Side-chain swaps in a nanobody designed against a head-tail adaptor

The site on this head-tail adaptor posed a problem of mixed chemistry. It consisted mostly of strands in which nonpolar side chains lay among charged and polar ones, so a binder had to cover hydrophobic surface without leaving buried polar groups unpaired. All structures and binding outcomes described here were computed, not measured.

Target sequence: MNDILELISFSNTVNERGNIIKSKQYNSVFANKKSISQSEFYEAEKLGFKPSFRFEMYSSEYNDELFARYEGTEYKVLKTYKNSIDKIELTLEGVEDVK

Starting nanobody (VHH) sequence: DVQLVESGGGLVQPGGSLRLSCAASGRTSSIDFMGWFRQAPGKAREFVVAISRDGLTDDAVSLEGRFTISRDNAKNTVYLQINSLRPEDTAVYYCASDWPSGSDEVDVRGYYLYWGQGTLVTVSS

Computed backbone of the complex, before any changes:
């Protein structure tokens, strides 16, 4: 595996004043960048999605994270696909500011 | 995007109870907190109560526990039970949901990004 992907999870903690603080955690995993097929890219665009990357990683290291960071940019996990007994593919979509 | 639709508002007598509902649709998988704000005529909008996907509640201390929130994750719906209603509870009640922030740490009450259109609750004899 030739790339590093940072899986993003969130936690909520209660501070001394009783306020809930949401924090990000990053967990680095090794991954292989994969191509997105022409037909798959076309179908995703018809549905209004803009897939940016596909990565293959060990499924034992994936805990249903909804976001990932790659080369300093955050992406939303659009879909996952277990392609073997021990590997999972993540398709990432670019994230824009929420209106 | 997320769309939030409130229901259950109406006219109630002081001391009565009401149950509000808020259903979320769209890209709901990224929602963690869903909850309620209210705005009385001529006043600023204020936080009431919210609940996370995992059941962590955030209650406004000034409301004395009269507001109880519950959540059905399978239906992407939160419910607000309002008990011992007082005339000062008269307000438009808004459902809101949070969004994962770009910041490493945020106060959740400042990060409600999606809002419903509101449902009116009137407490009057």

Residues were numbered sequentially along each chain, not by an antibody scheme. At each step, a script applied one or two swaps to the running best, initially the starting nanobody.

In step 1, the T57L/D104N variant was predicted to recognize the target about as well as the start. Binder position 57, in CDR2, only grazed target I20 with either side chain. In CDR3, N104 kept the aspartate's hydrogen bonds to the target's K24 backbone and Y26, suggesting that these did not require a negative charge. Neither swap was kept.

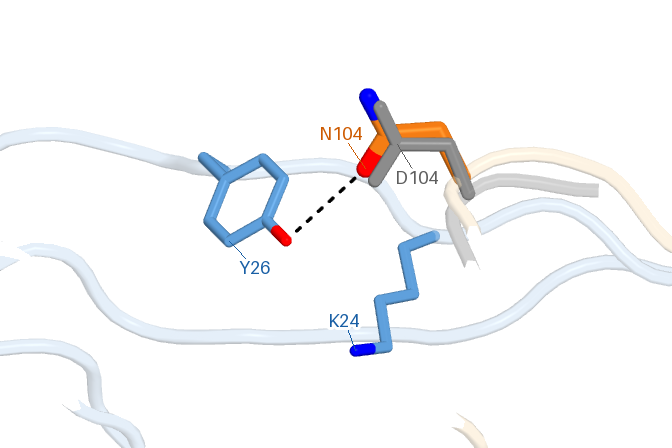
D104N beside target K24 and Y26, with the old side chain gray, the new one orange and target residues blue. Each close-up shows one of several predicted models, with close polar atoms joined by dashes; the text counts only contacts that most of the models share.

Step 2, E105S, was predicted to make little difference to binding and was not retained. The CDR3 glutamate had rested against target I21 and S23, whereas serine only brushed that stretch, so this packing apparently contributed little.

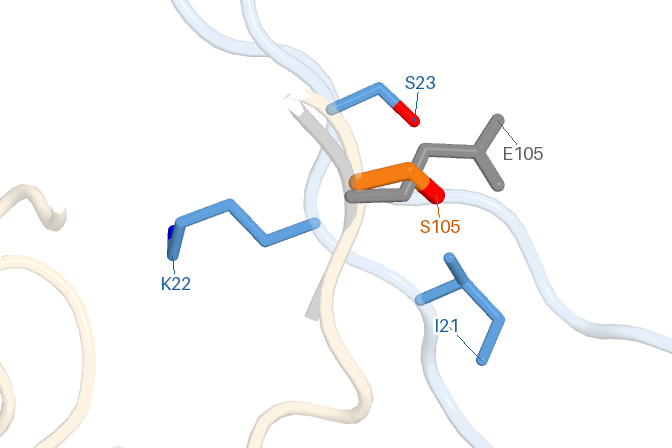
E105S with target I21, K22 and S23.

Applied in step 3, F33I/S103D disfavored modelled binding and was discarded. Binder F33, in CDR1, had lain against target N12 and I20, while S103, in CDR3, scarcely reached target K24. The variant could not be placed reliably on the target. Loss of the aromatic ring was a plausible cause, but the swaps were not separated.

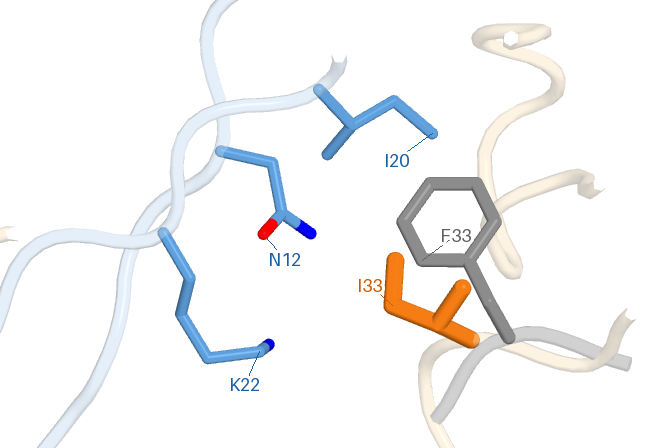
F33I with target N12, I20 and K22.

For the binder carrying Y114K in step 4, predicted association was on par with the running best, which stayed in place. The CDR3 tyrosine had contacted target V98 and lysine found no lasting partner, suggesting that the contact was dispensable.

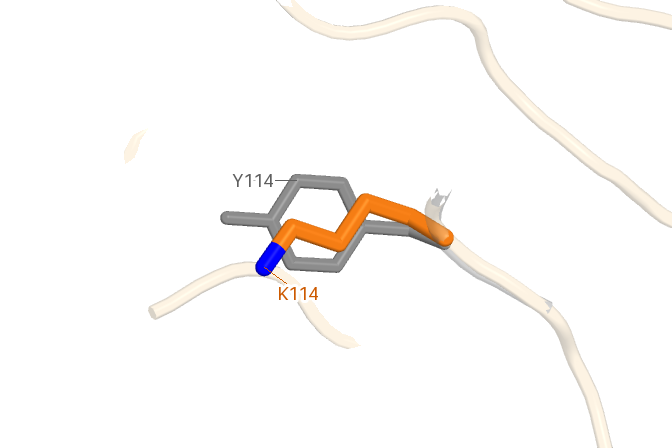
Y114K, with the old binder laid onto the new pose.

With L113M in step 5, computed binding stayed essentially flat, and leucine was retained. Both nonpolar side chains at this CDR3 position lay against target V98, as befitted a conservative swap.

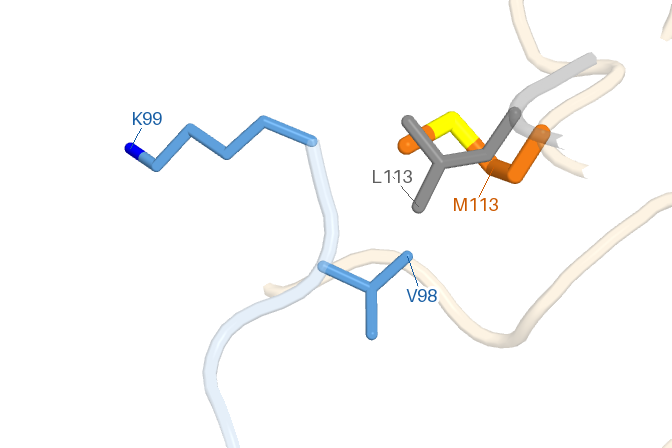
L113M with target V98 and K99.

For G102L in step 6, binding was expected to be stronger, and the variant became the running best. This CDR3 position kept its backbone hydrogen bond to target K24, while the new side chain reached target F67, E74 and V98, probably burying surface that glycine could not cover. The pose also shifted. In CDR1, R27 lost a salt bridge to target E93 but escaped the like charge of target K76, and settled against target L66. Binder S30 moved from target F67 to L66, and binder S29 gained a hydrogen bond to target D64.

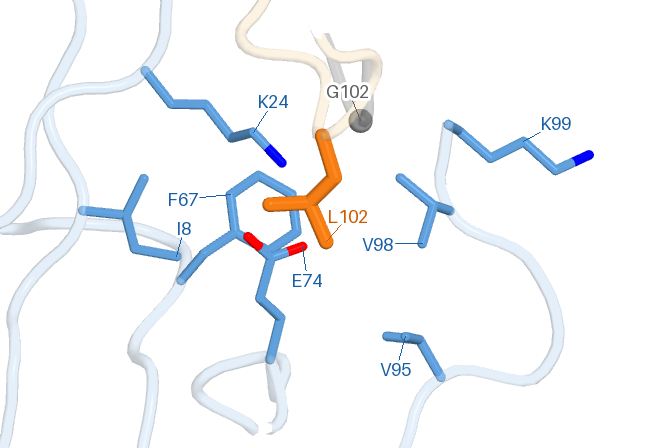
G102L with target residues including K24, F67, E74 and V98, the old binder laid onto the new pose.

In step 7, the S29T/L102F variant showed far poorer predicted recognition and was dropped. Binder T29 lost serine's hydrogen bond to target D64 and only skimmed target L66 and K76. Binder F102 met target E74 and V95 but gave up F67 and V98. Either change could have contributed, and new hydrogen bonds from binder D104 and E105 evidently did not compensate.

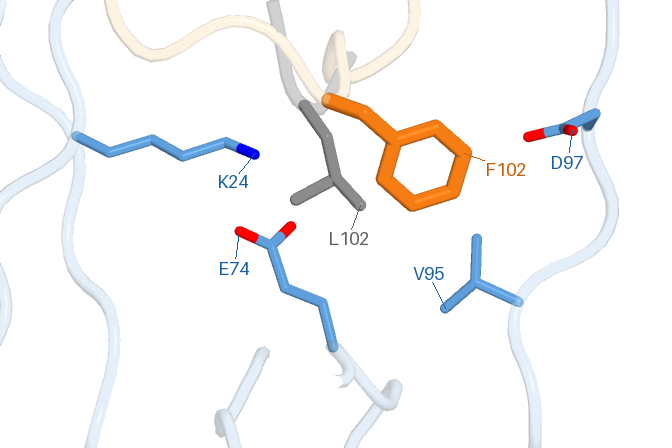
L102F with target K24, E74, V95 and D97, the old binder laid onto the new pose.

Given D58N/S103A in step 8, the binder was predicted to bind less well, and the pair was rejected. Position 58, in CDR2, still leaned on target I20, and position 103 remained marginally in touch with target K24. The contacts did not explain the loss.

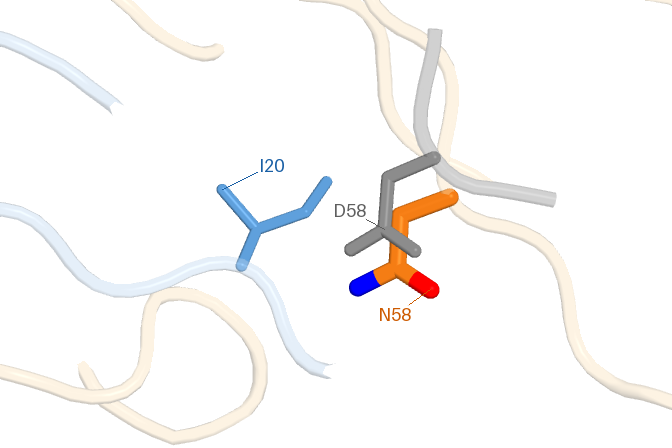
D58N with target I20.

Applied in step 9, L56F strongly disfavored predicted binding and was not kept. The CDR2 leucine had contacted target I20, and phenylalanine reached target N12 and V14 as well. Despite touching more of the target, the larger, rigid ring may have crowded this patch.

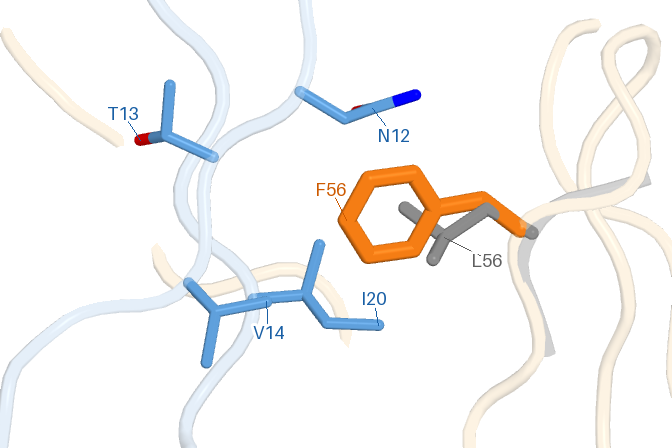
L56F with target N12, T13, V14 and I20.

For P100K/S103M in step 10, modelled association was heavily disfavored, and the pair was discarded. Binder P100, in CDR3, had sat against target F10 and L66, while binder S103 lay at the fringe. No dependable pose emerged. Lysine may have loosened the loop or brought charge onto nonpolar surface, although its effect was not isolated.

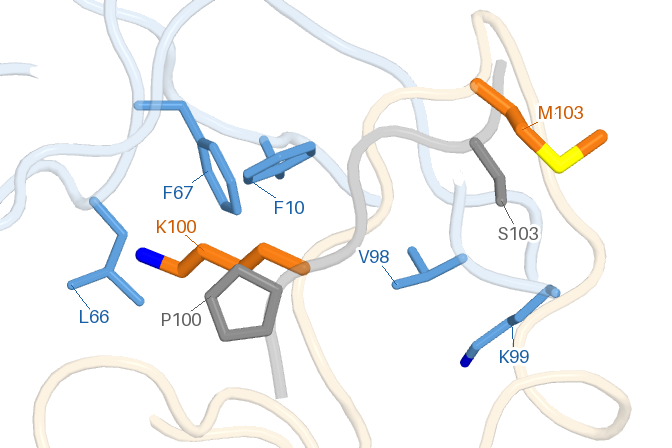
P100K/S103M with target F10, L66, F67, V98 and K99.

With F33Y in step 11, computed binding fell sharply, and phenylalanine stayed. The swap added only a hydroxyl to the ring that had covered target N12 and I20, yet the complex could no longer be modelled with confidence. The site possibly lacked room or a hydrogen-bonding partner for that group.

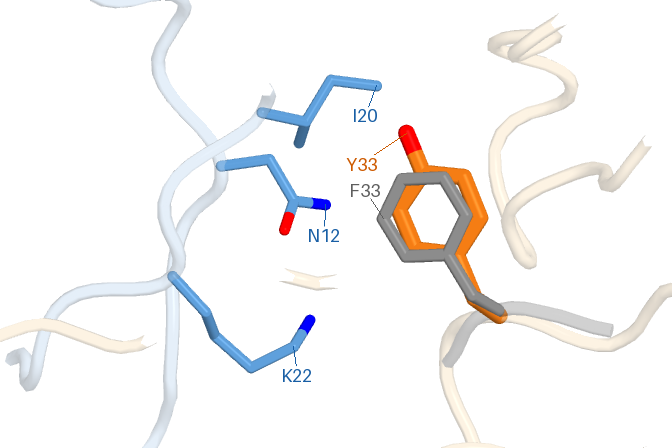
F33Y with target N12, I20 and K22.

For W99L in step 12, binding was expected to be weaker than the running best's, so tryptophan was retained. This CDR3 residue had rested on target L66, whereas leucine made no persistent contact, probably for lack of reach.

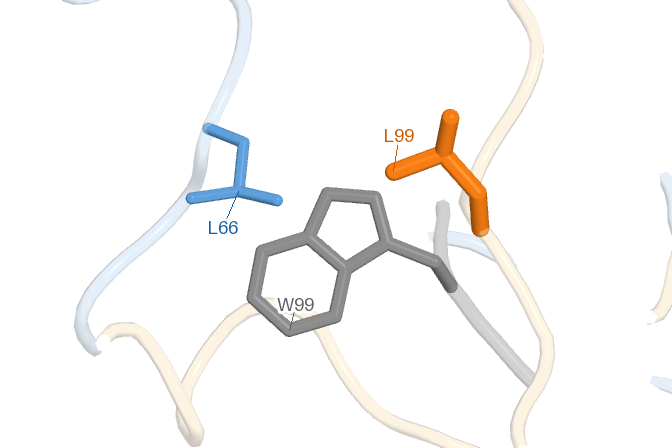
W99L with target L66.

In step 13, predicted recognition by the F33G variant was much poorer, and it was rejected. Glycine removed the side chain that had met target N12 and I20, and no reliable pose was found. Together with the isoleucine and tyrosine variants, this suggested a preference for an unsubstituted aromatic ring.

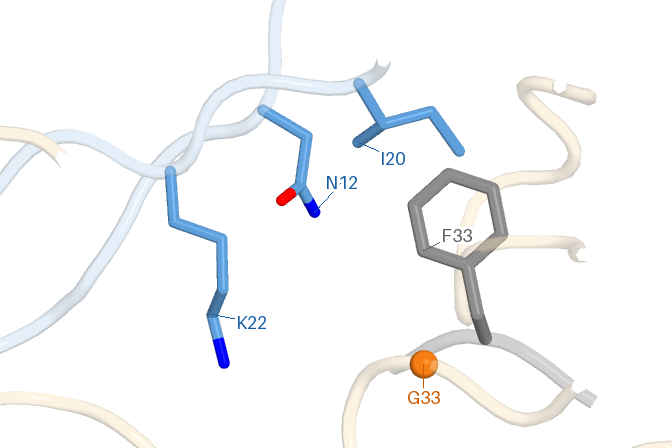
F33G with target N12, I20 and K22.

Given S103F/V108Y in step 14, the binder was predicted to bind worse, and neither swap was kept. Binder F103 gained contacts with target D97 and K99. Further along CDR3, Y108 still touched target I20 but lost valine's backbone hydrogen bond to it and the packing against target K22. Binder V106 also lost its backbone bond to target K22, and binder D107 left target I21. Disrupted strand pairing was a likely cause, although neither swap was tested alone.

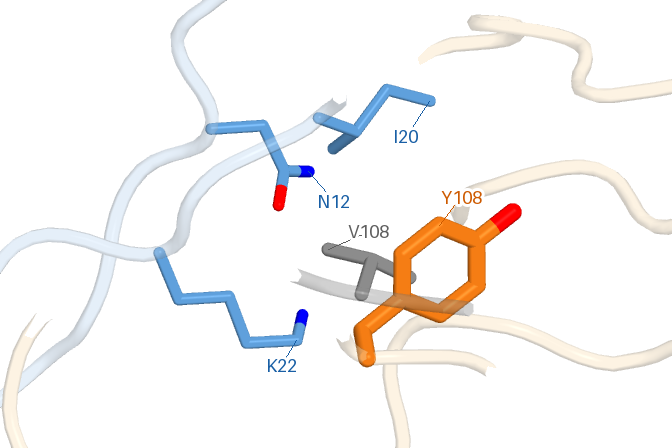
V108Y with target N12, I20 and K22.

Applied alone in step 15, L102F disfavored modelled binding, and leucine remained. The backbone bond to target K24 survived, but the ring lay along target F10, K22, S23 and K24 instead of F67, E74 and V98. The pose shifted, returning binder R27 and S30 to their original partners, target E93 and F67. Both F102 variants had thus lost the contact between position 102 and target F67, suggesting that leucine's shape suited that patch better.

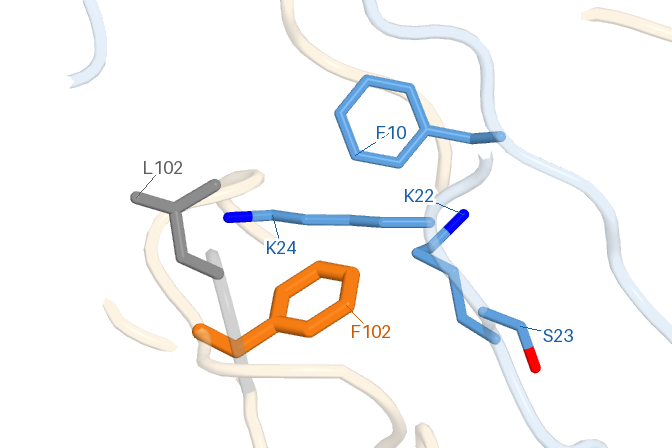
L102F with target F10, K22, S23 and K24, the old binder laid onto the new pose.

For the binder carrying S29E/S30Y in step 16, predicted association was favored over the running best, and both CDR1 swaps were carried forward. E29 traded the hydrogen bond to target D64 for contact with target L66. Y30 spanned target L66, F67 and K76, where serine had met only L66. Binder D104 gained a backbone bond to target K24, while binder R27, W99 and P100 left target L66. Tyrosine could plausibly cover both nonpolar residues and the lysine's aliphatic stem, but the gain belonged to the pair.

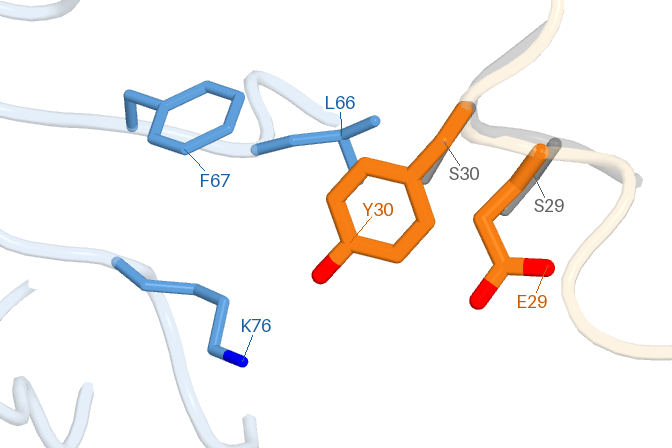
S29E/S30Y with target L66, F67 and K76, the old binder laid onto the new pose.

With D107M/Y111Q in step 17, computed binding rose, and both CDR3 swaps were kept. M107 contacted target N19 as well as I21, the aspartate's partner, and its flexible nonpolar chain probably suited isoleucine better than a carboxylate had. Binder Y111 had only grazed target K99, and glutamine made no stable contact. The gain, which could not be assigned to either swap, came although binder D98 lost its salt bridge to target K22 and binder P100 left target F10.

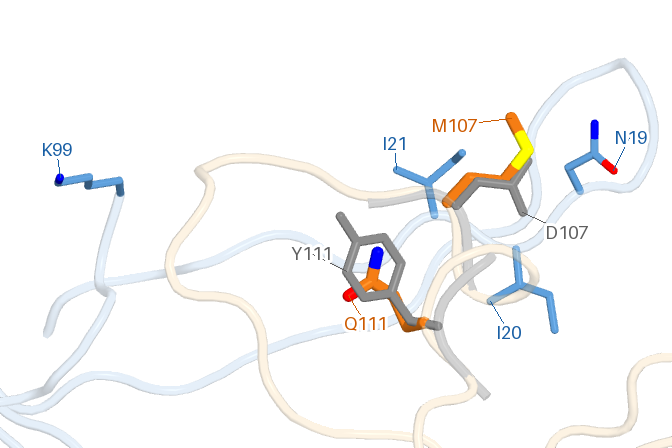
D107M/Y111Q with target N19, I20, I21 and K99.

The best design overall carried S29E/S30Y/G102L/D107M/Y111Q. It was predicted to bind far better than the start, with a confidently modelled interface.

Final sequence: DVQLVESGGGLVQPGGSLRLSCAASGRTEYIDFMGWFRQAPGKAREFVVAISRDGLTDDAVSLEGRFTISRDNAKNTVYLQINSLRPEDTAVYYCASDWPSLSDEVMVRGQYLYWGQGTLVTVSS

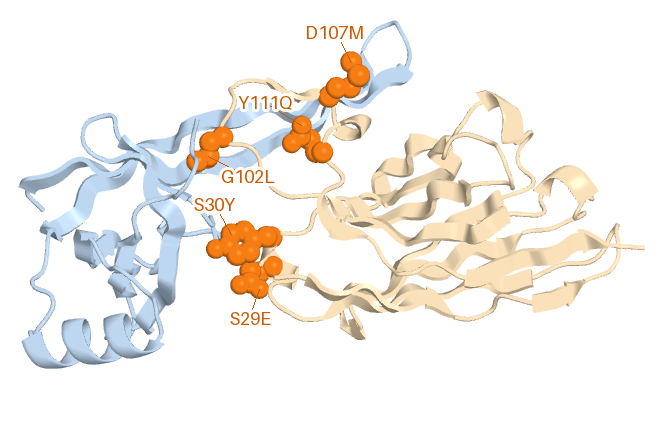
The final complex, with the target pale blue, the binder pale orange and side chains that differ from the start as orange spheres.

Taken together, the predictions favored a binder whose backbone at positions 104, 106 and 108 paired with target K24, K22 and I20, with strand-forming valine retained at 108. Around target I20, they favored phenylalanine at binder position 33 and leucine at 56, while binder D32 supplied polar bonds to target N12 and K22. Around target L66 and F67, they favored leucine at 102 and tyrosine at 30 together with glutamate at 29, with binder W99 and P100 left in place. Methionine at 107, accompanied by glutamine at 111, suited target N19 and I21. Binder positions 57, 104, 105, 113 and 114 tolerated the swaps tried. The predictions argued against replacing F33, shortening W99, placing phenylalanine at 56 or 102 and, less certainly because they came in paired swaps, against N58, K100, Y108 or changes at 103. Added bulk appeared to help only where its shape fitted and the backbone pairing survived.